Interviewer: One lysine on a helix of the target lies against two aromatic rings and a glutamate of our starting antibody Fv. The target is a glycosyltransferase family 2 protein from Clostridia.

Its sequence is: MEYVISIIIPVYNAASCILKAFKSLEAQTIGFENLKIIAVDDCSIDNSYEIIQKYAELYNNVVVMQTKENTKSASAPRNLALSKVDTKYIMFLDSDDYYEPDACKQLYEAIEKNDVDIVTGYYREISSDDFSIINERAPSCQLSDKRKEYHFPQDYGIMHEVRQIFWCKIYKT

The starting Fv is: VH: QVQLQESGPGLVAPSQSLSITCTVSGFSLKSAYINWVRQPPGKGLEWLGMIILDIITSYNSALKSRLSISKDNSKSQVFLKMNSLHTDDTARYYCAREEALGLEYWGQGTTVTVSS VL: DIVLTQSPASLSASVGETVTITCRASGNVERLVAWYQQKQGKSPQLLVYYASYLADGVPSRFSGSGSGTQYSLKINSLQPDDFGSYYCQHFDFLLWTFGGGTKLEIK

Computed backbone of the complex, before any changes:
């Protein structure tokens, strides 16, 4: 079994949106079979856990875990997921977000091409009222003292895009 | 070979119910996202509803009081029911499998005529 | 609910010409737009998904573009086999909607 990226998805009360996140992973141009998906339920009170369990029964690249109790800490489900990572790279996906089809492939190719530990995408937030841009944060290329980072240029891929998973990062483990 | 095939009654009287079966092969129905779409004669496509993972159904808001979608994974069949038929429910009815954020695979459709 | 308005409703063009069909959404659809071709008497066929990605086996003379509320399908170098109807479609998690269609006649 040879996965390229582990996708970590913390899940809490996400029954209405988690399938959209999963569908976006199925549509990835890097190939769904190349992703290891680790979904961690943080003791949801809705149908979230049942949904992700049924999803995992269909695909052998999907691992489901559950915290013992809801700790109200985003780090607890992420730390639990990290115990199952065996890939060179990881990415985080919030259960109410989704990736554009090229997201994993573009970030993977960038981190492989550049000698860096992190690659960051950009994001744009769109007003639901008038479809104007509320927030826009474009990545830049920079290096840190402890970790090398690559950020896409500000205007790369930003032209005329609806808000996507702009704050998408890939990490070398 | 992904295949979907619709099977329906052909002719149905107004006020009665419609039942159509979509039989699938070449893939596991359990993991599939199945949609129903209809097309009245000479008109465009109209989405009716979908079923995912045995536990999620969604319907066209204008029709949802009359629609029911269910499936039987062991028979590889998806079912569409529509109650209280009108003559303007006359259409070709399709089932389609969603893939890559679109309806990639379609059945050939079955024509249903609603008339006395 | 999102409403999709296609234009033109019909058009005629010659083999070798380039045509563009547009789809306008009543609200931001976040590039969750697909395009379908339907030849007379046949089932629809997916051409484009997520606004600009070609479905498998679709010739590169087809291309999709757009963002926000405005989307387009472009067909370069029309072939006789391109005759038929074209539909845009919006997808979200629970709701799907088709545009009214565009009939393309080849002269």
């Amino acid at each position: 079994m040879e996965y390229v990226i582990s996708i970590i998805i913390p899940v809490y009360n996400a029954a209405s949106c988690i399938l959209k996140a999963f569908k976006s992973l199925e549509a990835q141009t890097i190939g769904f079979e190349n992703l290891k998906i680790i979904a961690v339920d943080d003791c949801s009170i809705d149908n979230s856990y049942e949904i992700i369990q049924k999803y995992a029964e269909l695909y052998n690249n999907v691992v489901v875990m559950q915290t013992k109790e809801n700790t109200k800490s985003a780090s607890a489900p992420r730390n639990l997921a990290l115990s199952k990572v065996d890939t060179k790279y990881i990415m985080f996906l919030d259960s109410d977000d989704y990736y554009e089809p090229d997201a994993c492939k573009q970030l993977y190719e960038a981190i492989e091409k550049n000698d860096v530990d992190i690659v960051t995408g950009y994001y744009r937030e769109i007003s639901s009222d008038d479809f104007s841009i509320i927030n826009e944060r474009a990545p830049s290329c920079q290096l840190s003292d402890k970790r090398k980072e690559y950020h896409f240029p500000q205007d790369y891929g930003i032209m005329h895009e609806v808000r996507q998973i702009f704050w998408c990062k890939i990490y070398k483990t | 070979q992904v295949q979907l095939q619709e099977s329906g009654p052909g002719l149905v009287a107004p006020s009665q119910s419609l039942s159509i079966t979509c039989t699938v092969s070449g893939f596991s129905l359990k993991s599939a996202y199945i949609n129903w779409v209809r097309q009245p004669p000479g008109k465009g496509l109209e989405w009716l509803g979908m079923i995912i993972l045995d536990i999620i159904t969604s319907y066209n808001s204008a029709l949802k009081s009359r629609l029911s979608i269910s499936k039987d994974n062991s028979k590889s069949q998806v079912f569409l029911k529509m109650n209280s038929l009108h003559t303007d429910d006359t259409a070709r009815y399709y089932c389609a499998r969603e893939e890559a954020l679109g309806l990639e695979y379609w059945g050939q459709g079955t024509t249903v005529t609603v008339s006395s | 609910d999102i409403v999709l308005t296609q234009s033109p409703a019909s058009l005629s063009a010659s083999v070798g010409e380039t045509v563009t069909i547009t789809c306008r959404a009543s609200g931001n659809v976040e590039r969750l737009v697909a395009w379908y071709q339907q030849k007379q008497g046949k089932s629809p066929q997916l051409l484009v998904y997520y606004a600009s990605y070609l479905a498998d086996g679709v010739p590169s003379r087809f291309s999709g573009s757009g963002s926000g509320t405005q989307y387009s399908l472009k067909i370069n170098s029309l072939q006789p086999d391109d005759f038929g109807s074209y539909y845009c479609q919006h997808f979200d998690f629970l709701l799907w909607t088709f545009g009214g269609g565009t009939k393309l006649e080849i002269k």

How should we read the trials?

Designer: Structures and effects on binding all come from a model's predictions, not from measurement. Each trial is compared with the parent, the best design so far. Antibody residues are marked VH or VL, unmarked ones are the target's, and numbering is sequential along each chain.

Interviewer: VL Tyr50 rests against the target's Glu100 and Pro101. What does VL Tyr50 to Leu do?

Designer: It ranks lower, and the model cannot place the antibody reliably. The ring probably helps seat this parent, since aromatic faces pair well with proline.

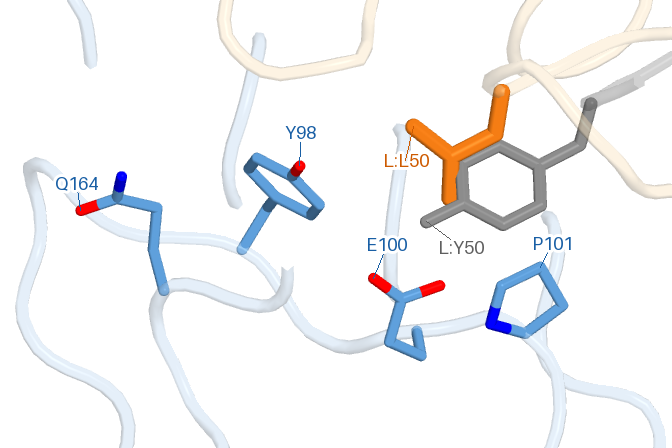
VL Tyr50 to Leu near Glu100 and Pro101, with the old side chain gray, the new one orange and target residues blue. In every panel, a dashed line is a polar contact in that particular model; the text follows the consensus of the predictions, so the two can differ.

Interviewer: Next come VH Ser31 to Phe, VH Glu98 to Arg and VL Asn28 to Tyr. The serine touches Leu58, the glutamate forms a salt bridge with Lys23, and the asparagine grazes Phe131.

Designer: The modelled interaction gets weaker, with no dependable pose. Putting a positive charge opposite Lys23 is a plausible cause, though the changes aren't separated.

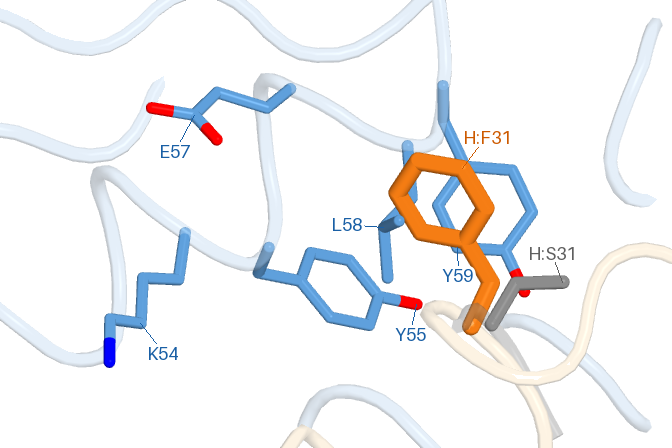
VH Ser31 to Phe, overlaid on the parent's pose near Leu58 and Tyr59.

Interviewer: What about VL Tyr50 to Arg, replacing the ring on Glu100 and Pro101?

Designer: That scores below the parent, and its placement is uncertain. Arginine could pair with Glu100, but apparently that doesn't make up for the lost packing.

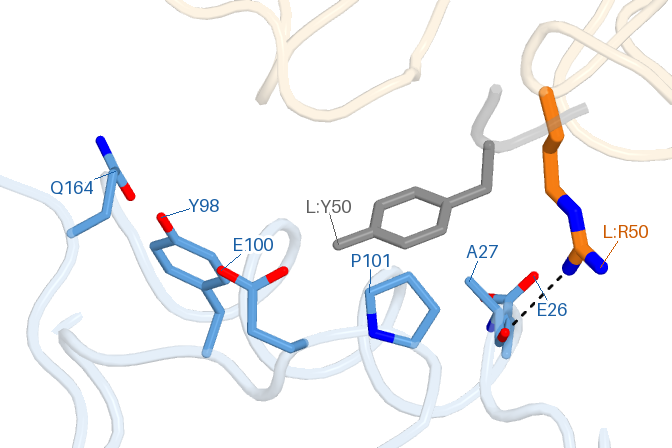
VL Tyr50 to Arg near Tyr98, Glu100 and Pro101.

Interviewer: And VL Tyr50 to Lys, at the same patch?

Designer: It is computed to be unfavorable, again without a trustworthy pose. A flexible charged chain seems a poor substitute for the ring here.

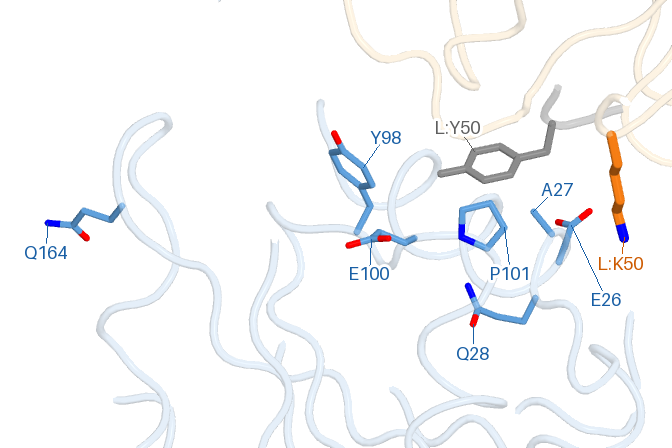
VL Tyr50 to Lys near Ala27, Glu100 and Pro101.

Interviewer: Take VH Lys30 to Trp, VH Leu101 to Ala and VL Tyr53 to Trp. The lysine meets Leu58, the leucine meets Ala27, and the tyrosine lies on Pro101 and Asp102, hydrogen bonding to the latter.

Designer: The modelled interface deteriorates, leaving no reliable contacts to read. Losing the tyrosine's hydroxyl or the leucine's bulk could each contribute.

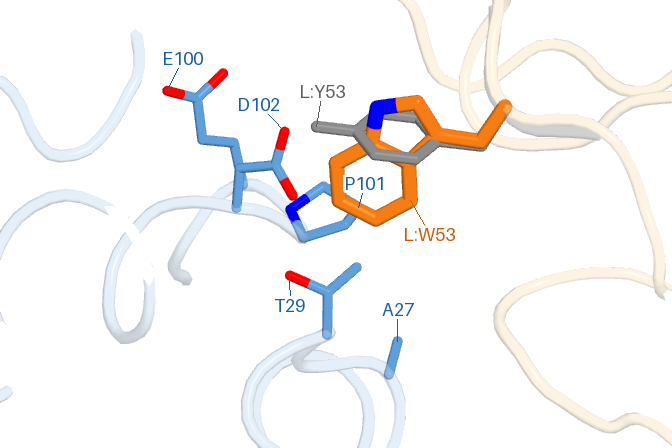
VL Tyr53 to Trp, overlaid on the parent's pose near Pro101 and Asp102.

Interviewer: Now VH Lys30 to Arg, VH Ala100 to Asn and VL Leu94 to Tyr. The lysine touches Leu58, the alanine brushes Ala27, and the leucine has no consistent partner.

Designer: This ranks far higher and becomes the parent. VH Arg30 keeps Leu58 and adds a salt bridge to Glu57, while VH Asn100 only skims Glu26 and Ala27. VL Tyr94 hydrogen bonds to the backbone from Ser16 through Leu19 and packs there, as VL Phe93 trades Ser16 and Leu19 for Lys23. The new polar contacts may explain the gain, but no single change can claim it.

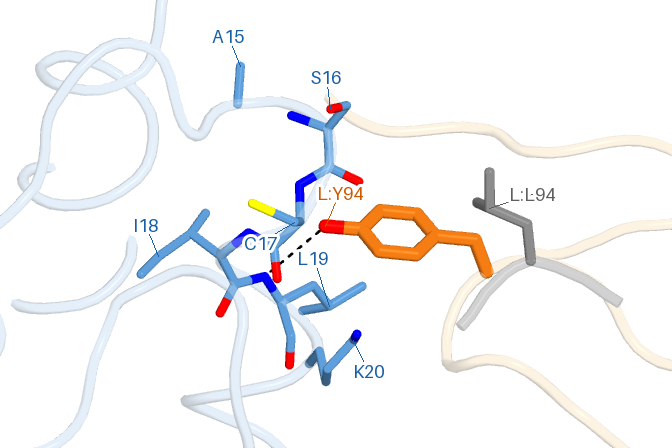
VL Leu94 to Tyr beside Ser16, Cys17, Ile18 and Leu19.

Interviewer: How does VH Asn100 to Leu fare, given that light contact with Glu26 and Ala27?

Designer: It scores below the parent. Leucine merely brushes Ala27, so it may add a greasy surface without burying it.

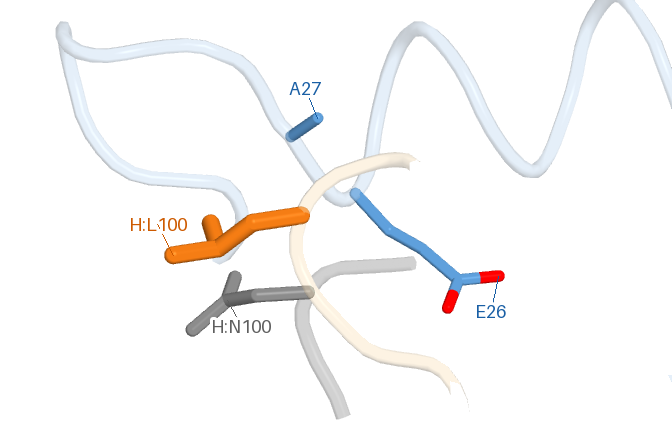
VH Asn100 to Leu near Glu26 and Ala27.

Interviewer: And VH Ser31 to Arg, where the serine lies against Leu58?

Designer: The modelled interaction gets stronger, so the change is kept. Arginine hydrogen bonds to the backbone of Leu58 and leans on Tyr59, probably thanks to its reach. The pose also shifts, bringing VH Ile55 onto Leu19 and VH Leu101 onto Lys23, so the benefit may not be purely local.

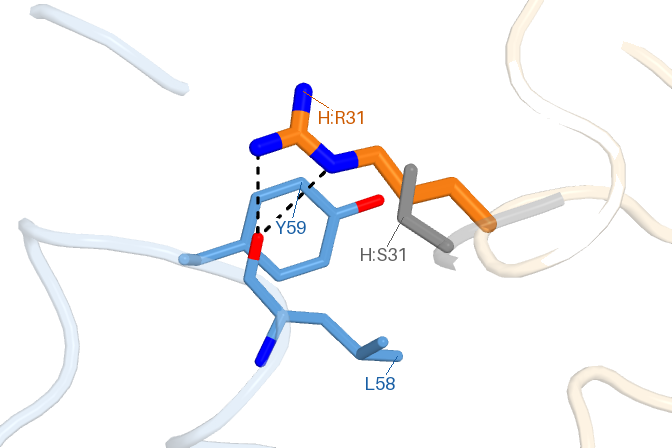
VH Ser31 to Arg beside Leu58 and Tyr59.

Interviewer: Consider VH Arg31 to Phe, VH Tyr33 to Met and VL Phe93 to Glu. The arginine holds Leu58 and Tyr59, the tyrosine touches Lys23 and hydrogen bonds to Glu26, and the phenylalanine covers Lys20, Lys23 and Tyr98.

Designer: That ranks far lower, and no convincing pose emerges. Removing hydrogen bonds along with both rings around Lys23 probably costs too much at once.

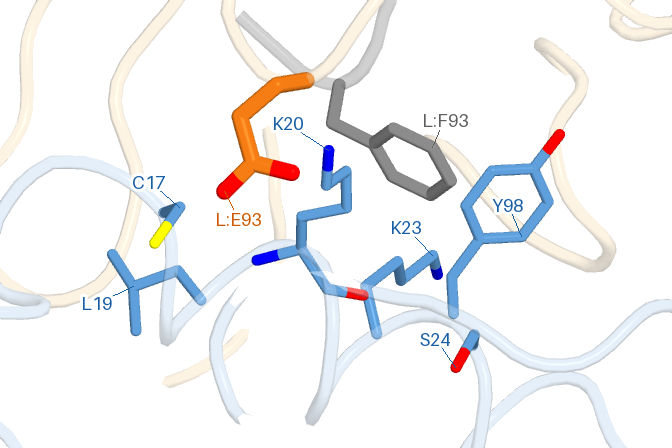
VL Phe93 to Glu, overlaid on the parent's pose near Lys20, Lys23 and Tyr98.

Interviewer: What of VH Arg31 to Gly, VH Gly102 to Ser and VL Tyr94 to Thr? The arginine still holds Leu58 and Tyr59, VH Gly102 has no stable contact, and the tyrosine now bonds to Ser16's backbone and touches Leu19.

Designer: The modelled interface deteriorates sharply. VH Gly31 hardly reaches Leu58, neither the serine nor the threonine engages, and in the shifted pose VH Tyr33 loses Glu26. Threonine is presumably too short to put its hydroxyl where tyrosine does, though the blame may be shared.

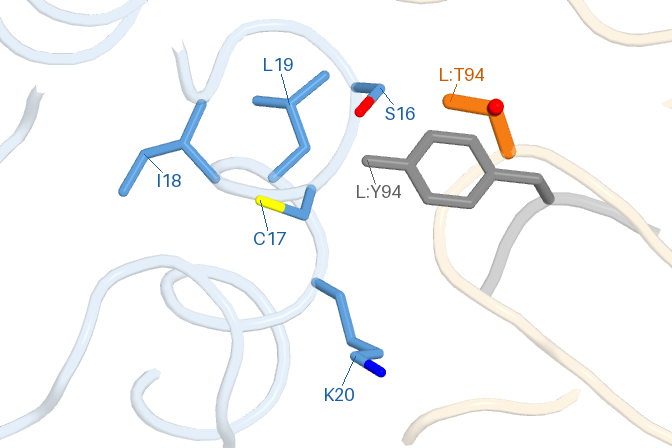
VL Tyr94 to Thr near Ser16 and Leu19.

Interviewer: Another trial combines VH Arg31 to Gly, at Leu58 and Tyr59, with VH Ile52 to Leu and VH Asn100 to Lys. The isoleucine grazes Leu19, and the asparagine grazes Lys23, Glu26 and Ala27.

Designer: It ranks about level, so the parent stays. The glycine and lysine make only faint contact, but VH Leu52 settles on Leu19 and the pose moves, letting VH Arg30 regain a bridge to Glu57. Those gains may offset the missing arginine.

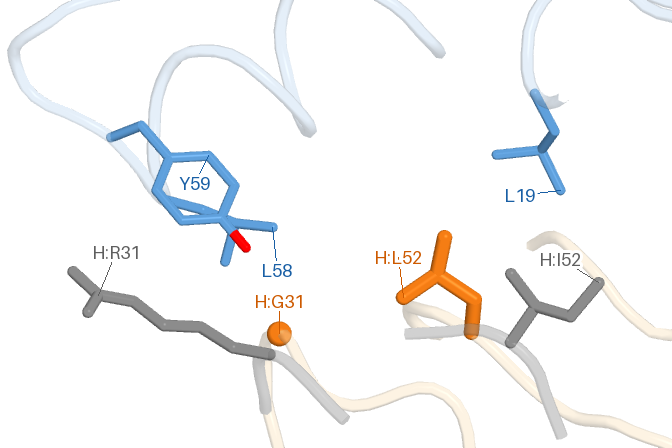
VH Arg31 to Gly and VH Ile52 to Leu, with Leu19, Leu58 and Tyr59.

Interviewer: And VL Arg31 to Asn? That arginine pairs with Glu161 in the starting design but has no regular partner in this parent.

Designer: The modelled interaction is essentially unchanged, and the change isn't kept. Asparagine finds no partner either, which likely explains the indifference.

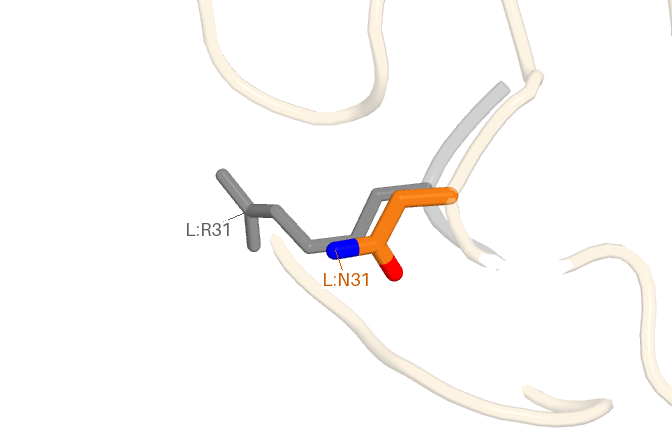
VL Arg31 to Asn, with no target residue near enough to draw.

Interviewer: Then VH Ile56 to Glu, VL Phe93 to Ile and VL Leu95 to Gln. The old isoleucine touches Leu19, the phenylalanine covers Lys20, Lys23 and Tyr98, and the leucine makes no lasting contact.

Designer: The modelled interface improves, and all three carry forward. VL Ile93 sits against Leu19, Lys20 and Lys23, VH Glu56 skims Leu19 and Ile51, and VL Gln95 stays free. As the pose adjusts, VL Glu30 bridges to Lys20 and VH Ile55 reaches Tyr55, although VL Tyr94 loses its bond to Ser16. The reseating may matter more than any one side chain.

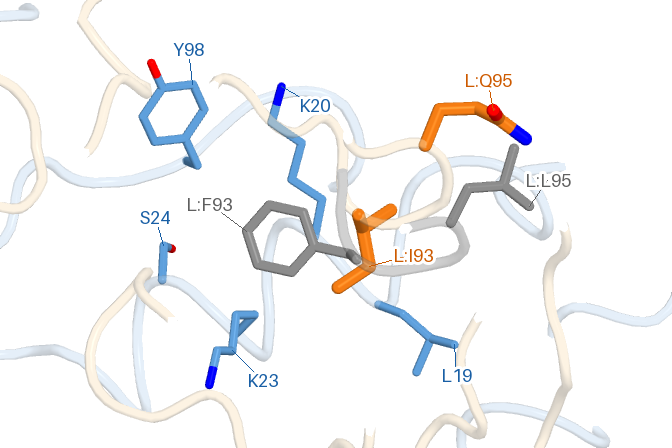
VL Phe93 to Ile and VL Leu95 to Gln, with Leu19, Lys20 and Lys23.

Interviewer: How about VH Tyr33 to Asn, VH Leu53 to Phe and VH Leu101 to Tyr? In order, the old residues contact Lys23 and Glu26, Tyr55 and Leu58, and Lys23 and Ala27.

Designer: The set scores far below the parent. VH Asn33 scarcely meets Lys23 and lacks the Glu26 hydrogen bond. In the altered pose, VH Phe53 keeps the same partners, while VH Tyr101 lies on Ser24, Ala27 and Pro101. Thinner packing around Lys23 and the loss of Glu26 are the likeliest costs.

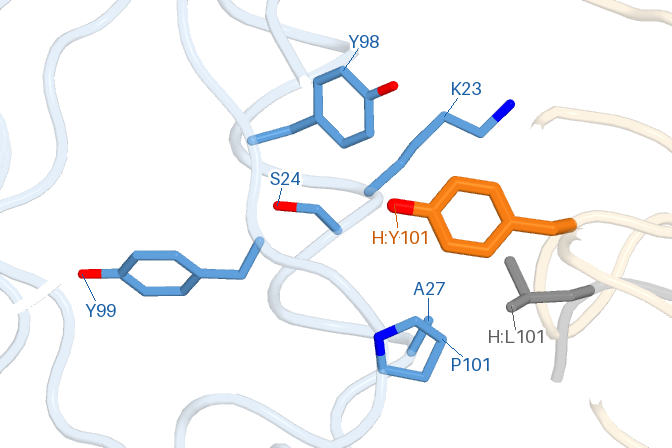
VH Leu101 to Tyr near Lys23, Ser24, Ala27 and Pro101.

Interviewer: What happens with VH Leu101 to Met, VL Tyr50 to Val and VL Ile93 to Glu? The leucine touches Lys23 and Ala27, the tyrosine spans Tyr98, Glu100 and Pro101, and the isoleucine meets Leu19, Lys20 and Lys23.

Designer: It scores about even, and the parent stands. VL Val50 retains only Pro101, but VH Met101 adds Ser24, and VL Glu93 hydrogen bonds to the backbone of Leu19 and Lys20. A shift in pose also lets VL Arg31 bridge to Glu100. Together these may compensate for the ring.

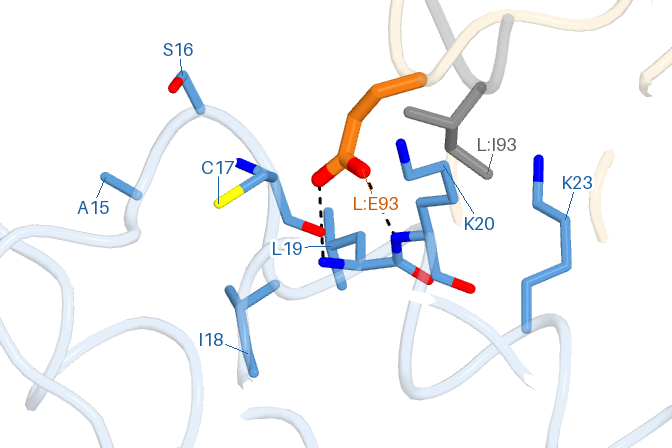
VL Ile93 to Glu near Ser16, Cys17, Leu19 and Lys20.

Interviewer: Which design comes out best overall?

Designer: The one carrying VH Arg30, VH Arg31, VH Glu56, VH Asn100, VL Ile93, VL Tyr94 and VL Gln95. It ranks far higher than the start, with a confidently predicted interface.

Its sequence is: VH: QVQLQESGPGLVAPSQSLSITCTVSGFSLRRAYINWVRQPPGKGLEWLGMIILDIETSYNSALKSRLSISKDNSKSQVFLKMNSLHTDDTARYYCAREENLGLEYWGQGTTVTVSS VL: DIVLTQSPASLSASVGETVTITCRASGNVERLVAWYQQKQGKSPQLLVYYASYLADGVPSRFSGSGSGTQYSLKINSLQPDDFGSYYCQHFDIYQWTFGGGTKLEIK

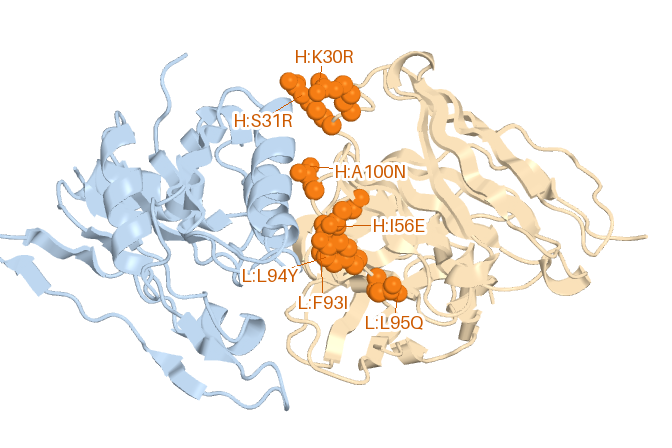
The whole final complex, with the target pale blue, the antibody pale orange and side chains that differ from the start as orange spheres.

Interviewer: So what does this target want from a binder?

Designer: The predictions favor surrounding Lys23 with an acid at VH 98, aliphatic packing from VH 101 and VL 93, and a tyrosine at VH 33 that also bonds to Glu26. Along Ile51 to Tyr59, they favor hydrophobic residues at VH 53 and VH 55 and arginines at VH 30 and VH 31, the latter being the only gain shown by a lone change. Tyrosines suit VL 94, beside Ser16, and VL 50 and VL 53, around Pro101.

They disfavor lone changes to Leu, Arg or Lys at VL 50, and to Leu at VH 100. Less certainly, because those changes come in groups, they argue against reversing the charge at VH 98 or giving up the tyrosines at VH 33 and VL 94.